Client: This site is mostly exposed strands, where greasy side chains sit among charged ones, so a binder must bury oil without stranding charge. How does a nanobody manage that on a DUF1934 domain-containing protein from Sporolactobacillaceae? Numbering simply runs along each chain.
Target sequence: MNNVNRSYTDKQAADFQQPVMIHLISKVMRPDGPTEEMELYTDGVLYKKGAVFYLRYREEVKDIGPVDHTIKIQDGEGMILRKGPVAMRQPLKAGASTEGTYETPLGMMRTLTETDRCHVRWHEEQGCGHIDLGYHLYLQGQDVGWFHLNFQLKKAH
Starting nanobody: QVQLVESGGGSVQAGGSLRLSCAASGYTGDIRIFGWFRQAPGKEREGVAALYRRSGATYYADSVKGRFTVSLDNAKNTVYLQMNSLKPEDTALYYCAAFTPIFSGSGLLVIRIYWGQGTQVTVSA

Structure prediction before any mutation:
Amino acid sequence: MNNVNRSYTDKQAADFQQPVMIHLISKVMRPDGPTEEMELYTDGVLYKKGAVFYLRYREEVKDIGPVDHTIKIQDGEGMILRKGPVAMRQPLKAGASTEGTYETPLGMMRTLTETDRCHVRWHEEQGCGHIDLGYHLYLQGQDVGWFHLNFQLKKAH
Amino acid sequence: QVQLVESGGGSVQAGGSLRLSCAASGYTGDIRIFGWFRQAPGKEREGVAALYRRSGATYYADSVKGRFTVSLDNAKNTVYLQMNSLKPEDTALYYCAAFTPIFSGSGLLVIRIYWGQGTQVTVSA
């Protein structure tokens, strides 16, 4: 393929699949409790297709089992998808409210997400980047709390 | 952190009634939904009834609507299933469930479900 006019835009739009180390810092502010900060260090894969990034990783959730996470994200829009013993779909759109689902043995429960932050950045030359999600979550109309998830990503290999 | 103990199962003839109880103990303050489930031999576990603790809203499977009633005694942390007009097809092992929002080690919302051991209901023709 010989296309001189694509040198800048195609490099930034180039698709890839990259093993990454993940440092997730999560802050959760419950409506009736203190703000909690939690951390997860794990491995995953960052995939880029066009302007859209996908981060995939597995979390061992105590007493629940392994949950597979996919974070689909571009600036201003995203999707949290979980599969396994916990199954949910949570769309995110900055400045808006979006409806998602949480599967239970009683059927699908509705989530409502009010998103204020939904950013992704990858620095190709440095092999690092971040995903920054901030939102207020409701489950079946009940206030769950405010969430700030900050994924620090570094190229693994 | 939550234990559930069901009681009140037994044998009854078709058209009869039984009342199941489920006593919750441990860290019960965060329970948001109580549910009743059943599993007949060779079938998958199915939801029967649920009660949303804060609103008092209830849910029933179509197969039991009008015959079963779920209720809660908050003081005793005990949920009940009143089963009337029982049919042979209601024969199953009945389980109590408690739905509790928790956060994983990463801080993501997880609805944890605690299960009881079950109580047998047998309805003879």

Consultant: Mostly with its long CDR3. Phe103 lies against the target's Val28, Val144 and Phe147, Ser104 and Ser106 hydrogen-bond to its Glu59, and Leu109 and Ile111 cover greasy strand residues. Bear in mind that the structures and every verdict on binding here are calculated; nothing was measured.

Client: First round, two CDR3 replacements: lysine in place of Phe99, which touches the target's Thr104 and Leu106, and valine in place of Ile111, which lies on Tyr102 and Leu139 and pairs with Tyr102 through its backbone. What would you expect them to do to binding strength, if anything?

Consultant: Probably weaken it, by prediction. The modelled binder shifts, and neither new residue keeps a steady contact. Lysine's charge probably suits a greasy spot poorly, though the pair can't be separated. The starting design remains the working design.

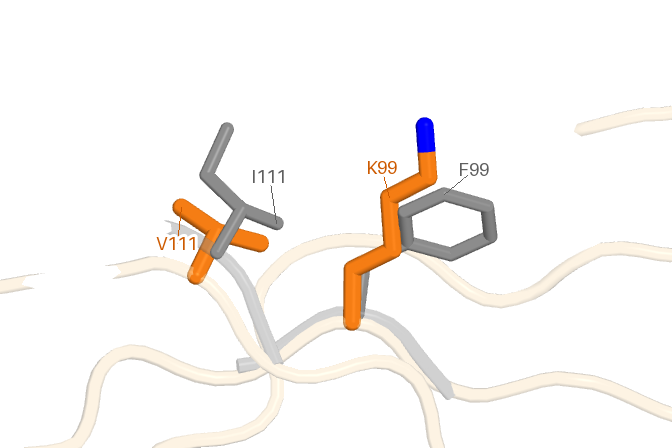
Lysine in place of Phe99 and valine in place of Ile111, with the old binder laid onto the new pose; old side chains are gray, new ones orange, and no target residue is close enough to be drawn. Only one of the repeated predictions is pictured each time, with dashes for its possible hydrogen bonds; the text goes by what most predictions agree on, which may be fewer bonds.

Client: Next, glycine in place of Ser106, which hydrogen-bonds to the target's Ser26 and Glu59 and touches Leu40, plus arginine in place of Gly107, which only grazes the strands. Does the binder hold on any differently?

Consultant: Yes, it is predicted to lose hold badly; the model finds no placement it can trust. Glycine has no side chain to hydrogen-bond with Glu59, which may contribute, but the arginine came with it. The working design stands.

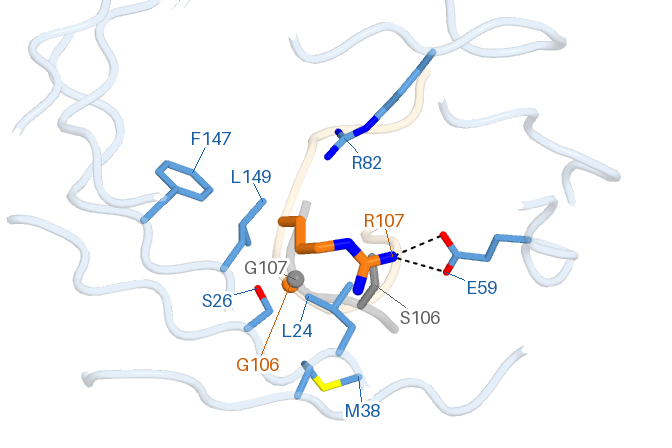
Glycine in place of Ser106 and arginine in place of Gly107, near the target's Ser26, Glu59 and Phe147.

Client: Now tyrosine in place of Ser104, which hydrogen-bonds to the target's Glu59 and touches Val61, with tryptophan in place of Leu108, which rests on Arg82. Does that make a weaker binder?

Consultant: Yes, a much weaker one, on the computed ranking. Again no reliable pose emerges, so there are no new contacts to read. Two small or medium side chains became bulky aromatics at once, and crowding is a fair guess. Neither is kept.

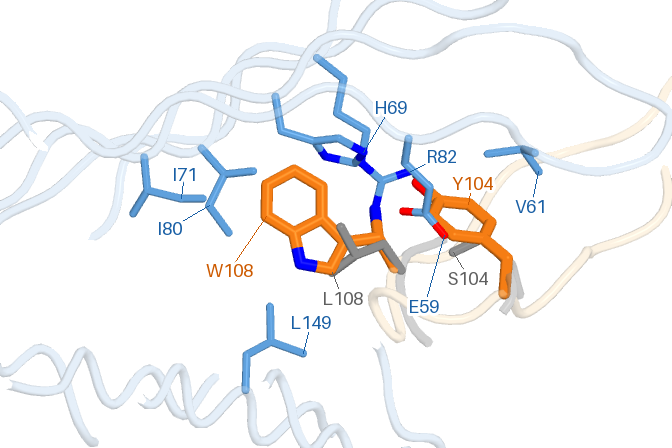
Tyrosine in place of Ser104 and tryptophan in place of Leu108, near the target's Glu59, Val61 and Arg82.

Client: Suppose tyrosine again replaces Ser104, this time with valine in place of Ser106, the residue bonded to the target's Ser26 and Glu59. Does this undermine what the working design does well?

Consultant: Yes, severely, according to the model, which can't place the binder with confidence. Both serines that hydrogen-bond to Glu59 are gone, and valine's side chain cannot make such a bond. That may be the reason, though the two effects stay entangled. The working design is unchanged.

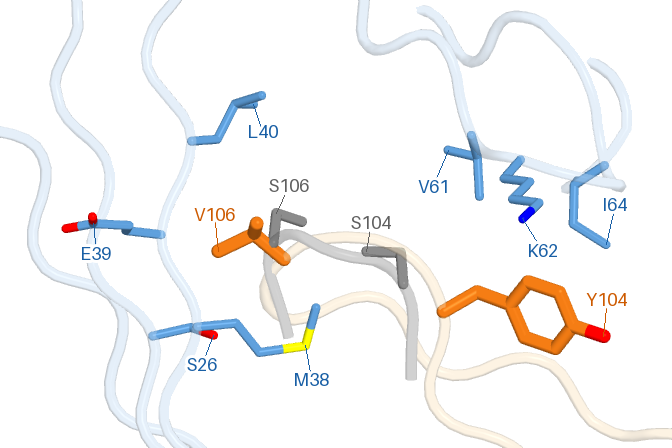
Tyrosine in place of Ser104 and valine in place of Ser106, near the target's Glu39, Leu40 and Val61.

Client: A single replacement, then: tryptophan in place of Leu109. The leucine lies on the target's Leu137 and Val144, and its backbone bonds to Arg82. What would you expect for binding strength?

Consultant: Probably nothing; the prediction is about level. Tryptophan reaches Tyr102, Leu137, Leu139, Val144 and Phe147, but the backbone bond to Arg82 disappears. Wider greasy contact may offset that loss. With no gain, Leu109 stays.

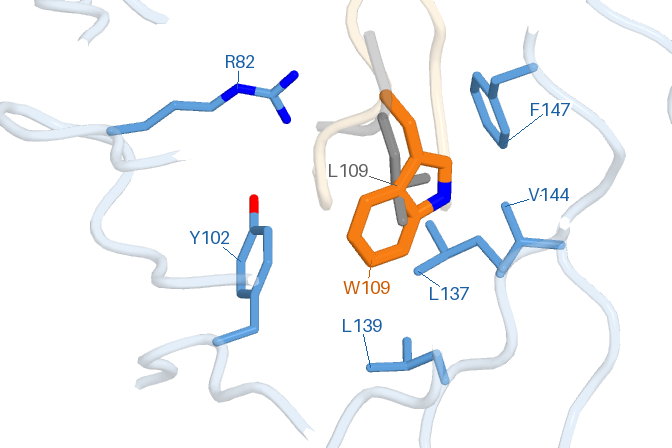
Tryptophan in place of Leu109, near the target's Tyr102, Leu137, Val144 and Phe147.

Client: Consider tryptophan in place of Phe99, which touches the target's Thr104 and Leu106, together with valine in place of Gly105, which just skims Met38, Glu39 and Glu59. Any different hold?

Consultant: Yes, a far poorer one is predicted. Trp99 still meets Leu106 but not Thr104, Val105 gains a backbone bond with Glu39, and the binder's Ala50 loses Leu106. Those modest changes don't explain so large a drop. Both replacements are dropped.

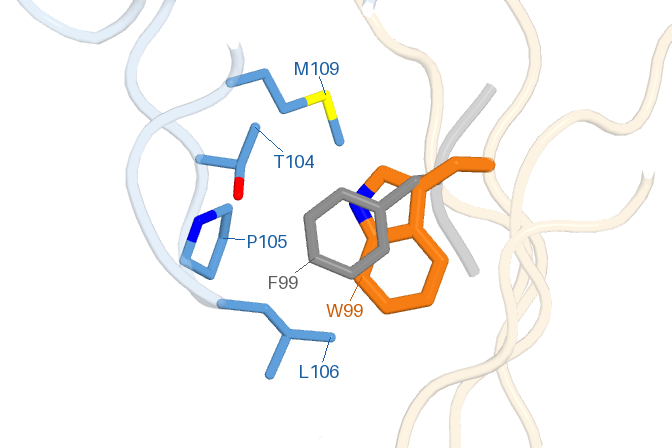
Tryptophan in place of Phe99, near the target's Thr104, Pro105, Leu106 and Met109.

Client: What about threonine in place of Ile111, alone? The isoleucine covers the target's Tyr102 and Leu139 and bonds to Tyr102 through its backbone. Is the result a weaker binder?

Consultant: Yes, weaker by prediction. Thr111 merely brushes Ile64, and the whole pose moves, costing the binder's Ile33 and Phe37 their contacts. A more polar side chain probably suits this greasy patch less well. Ile111 stays.

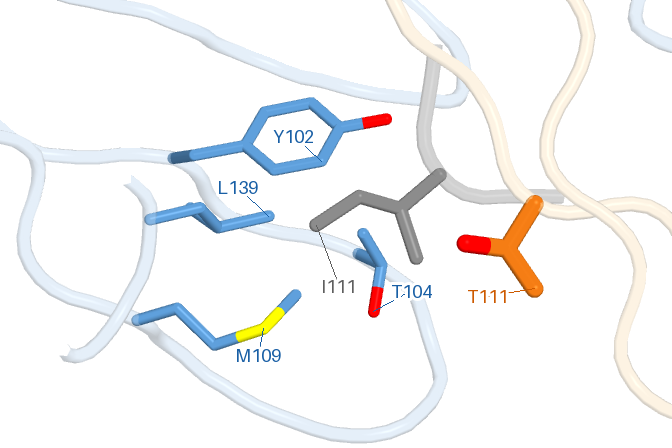
Threonine in place of Ile111, near the target's Tyr102, Met109 and Leu139.

Client: Back to Leu109, on the target's Leu137 and Val144. Does serine in its place undermine the working design?

Consultant: Yes, drastically, in the computed ranking, with no dependable pose left. Serine is small and polar, so it likely can't replace the greasy contact that leucine supplies. Leu109 is retained.

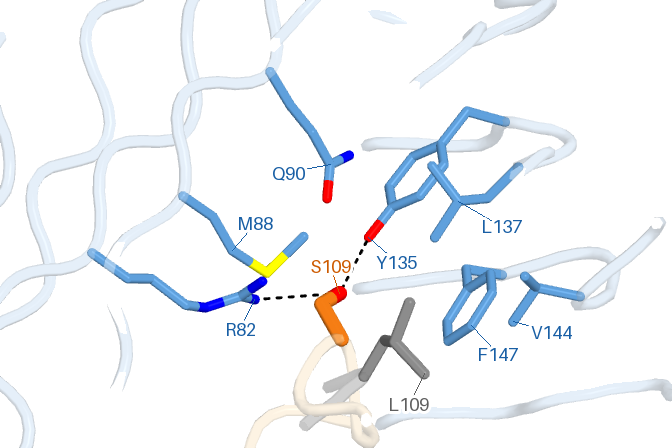
Serine in place of Leu109, near the target's Arg82, Leu137, Val144 and Phe147.

Client: And proline in place of Leu108, the CDR3 residue resting on the target's Arg82? What should happen to binding strength?

Consultant: It should fall sharply, the model says, and the binder has no believable placement. Proline stiffens a backbone, which may disturb a loop that relies on backbone bonds nearby. Leu108 remains.

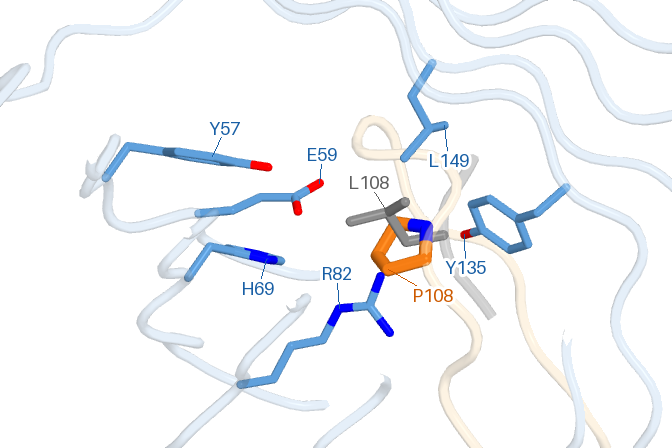
Proline in place of Leu108, near the target's Tyr57, Glu59 and Arg82.

Client: Let's pair tyrosine in place of Ser106, the serine bonded to the target's Ser26 and Glu59, with leucine in place of Ile111, which covers Tyr102 and Leu139. Does the hold change?

Consultant: It is predicted to loosen. Tyr106 touches Leu24, Leu40, Thr42, Tyr57 and Glu59, but the serine's hydrogen bonds are gone; Leu111 keeps the isoleucine's contacts. More surface perhaps doesn't repay the lost bonds. Neither replacement carries forward.

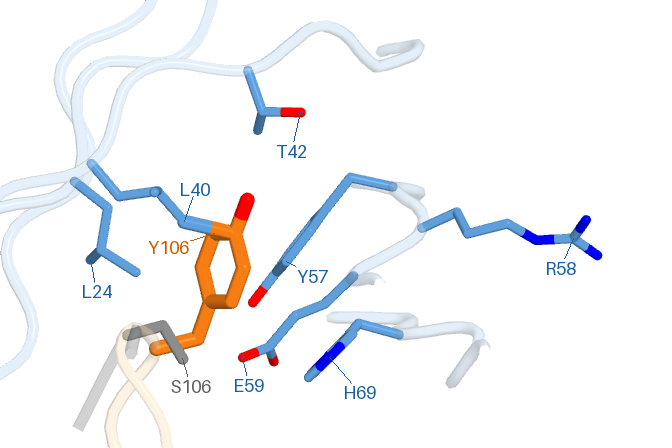
Tyrosine in place of Ser106, near the target's Leu24, Leu40, Tyr57 and Glu59.

Client: Leucine in place of Ile111 once more, now with phenylalanine in place of Tyr52, a CDR2 residue on the target's Gln140. Is this a weaker binder?

Consultant: Not weaker; far stronger, by prediction. Phe52 touches Met109 and Gln142 as well as Gln140, while Leu111 again matches isoleucine's contacts. The binder's Asp30 also gains a salt bridge with the target's Arg30. Added greasy contact may help, but the credit belongs to the pair. Both Phe52 and Leu111 enter the working design.

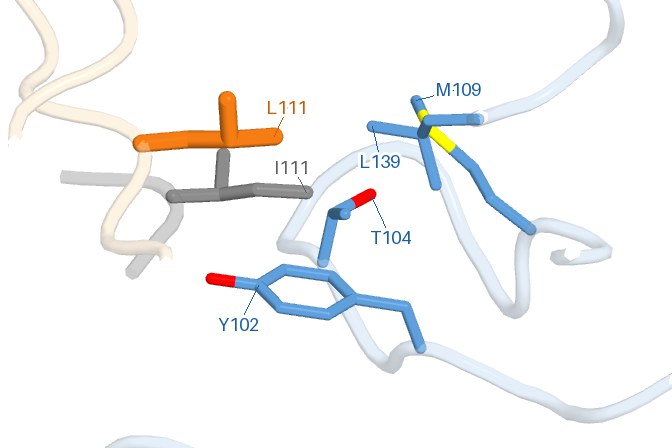
Leucine in place of Ile111, near the target's Tyr102, Met109 and Leu139.

Client: On that new working design, take tryptophan in place of Ser104, which still bonds to the target's Glu59 and touches Val61. Does it undermine what works?

Consultant: Yes, it is predicted to bind less well. Trp104 lies on Glu59, Val61 and Lys62, but the hydrogen bond to Glu59 goes, as do Asp30's salt bridge and Leu111's contact with Leu139. Those losses plausibly outweigh the added surface. Ser104 stays.

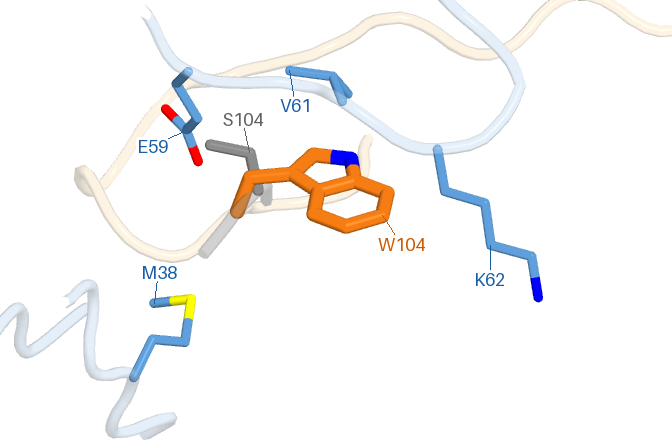
Tryptophan in place of Ser104, near the target's Met38, Glu59, Val61 and Lys62.

Client: Try threonine in place of Val110, whose side chain meets the target's Ile64 and Val86. What would you expect for binding strength?

Consultant: A loss, on the model's ranking. Thr110 keeps Val86 but not Ile64, and Leu111 lets go of Leu139. Threonine is close to valine in size but more polar, which probably costs something between greasy neighbors. Val110 is kept.

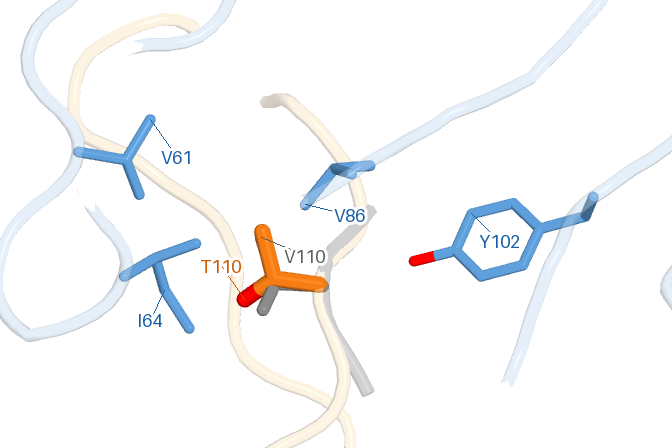
Threonine in place of Val110, near the target's Val61, Ile64 and Val86.

Client: Next, glutamate in place of Arg54, the CDR2 partner in a salt bridge with the target's Asp32, and alanine in place of Leu111, on Tyr102 and Leu139. Does the binder hold on differently?

Consultant: Much less well, the prediction says. Glu54 rests on Gln142 instead, and Ala111 scarcely reaches Tyr102. One replacement puts a negative charge where a positive one faced Asp32; the other shrinks a greasy contact. Either could be responsible. Both are rejected.

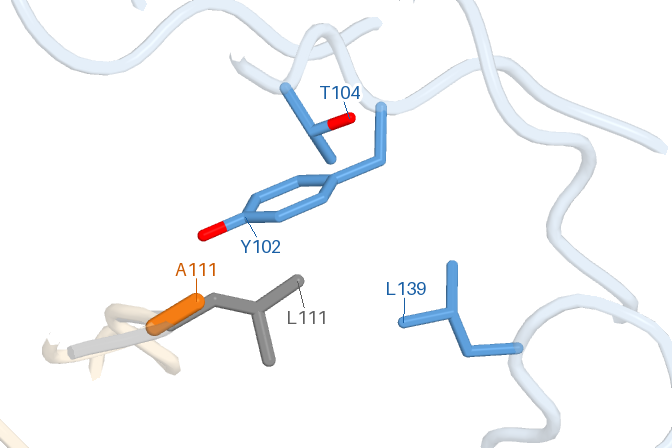
Alanine in place of Leu111, near the target's Tyr102, Thr104 and Leu139.

Client: Finally, alanine in place of Leu108, which in the working design touches the target's Val67, His69, Arg82 and Val86. Does that make a weaker binder?

Consultant: Not weaker; stronger, by prediction. Ala108 touches only Arg82, so its own contacts don't explain the gain. Elsewhere, Ser106 adds a hydrogen bond to Tyr57, which may compensate. Ala108 is carried forward.

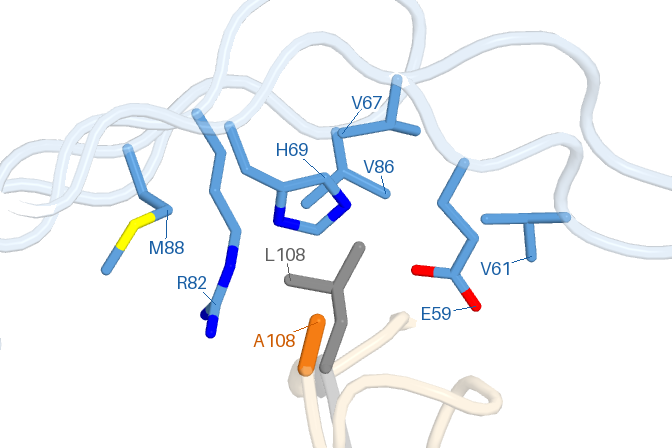
Alanine in place of Leu108, near the target's Val67, His69, Arg82 and Val86.

Client: So which design ends up best?

Consultant: This one, with Phe52, Ala108 and Leu111, predicted to bind far better than the start.
Final nanobody: QVQLVESGGGSVQAGGSLRLSCAASGYTGDIRIFGWFRQAPGKEREGVAALFRRSGATYYADSVKGRFTVSLDNAKNTVYLQMNSLKPEDTALYYCAAFTPIFSGSGALVLRIYWGQGTQVTVSA

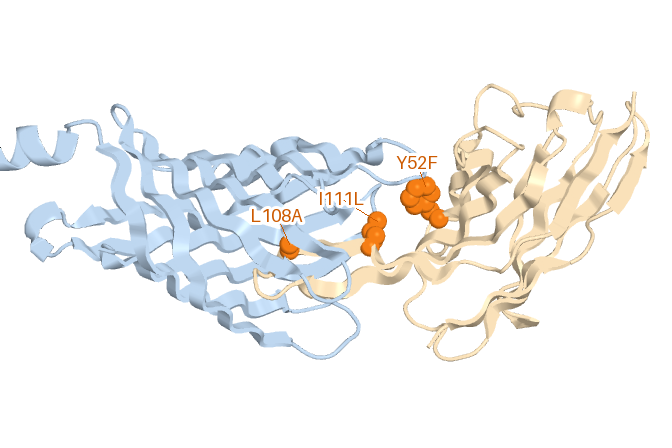
The whole final complex, with the target pale blue, the binder pale orange, and the side chains that differ from the start as orange spheres.

Client: What does this target want from a binder, then?

Consultant: The predictions favor greasy side chains at CDR3 positions 109, 110 and 111. At 109, leucine and tryptophan rank level, while serine fails badly. Valine beats threonine at 110. At 111, leucine or isoleucine fits; threonine does worse, and valine and alanine appear only in losing pairs.

They also favor small serines at 104 and 106, bonded to the target's Glu59. Tryptophan at 104 loses ground even alone; the evidence at 106 comes only from pairs. At 108, alanine ranks above leucine, and proline is best avoided.

Phenylalanine at 52 looks good alongside Leu111, though it was never tested alone. Phe99 seems worth keeping, but its replacements also came in pairs. Arg54 facing the target's Asp32, and Asp30 facing its Arg30, are sensible charge matches, not proven needs. Above all, avoid trading a hydrogen bond to Glu59 for sheer bulk, or putting polar groups against the greasy strands.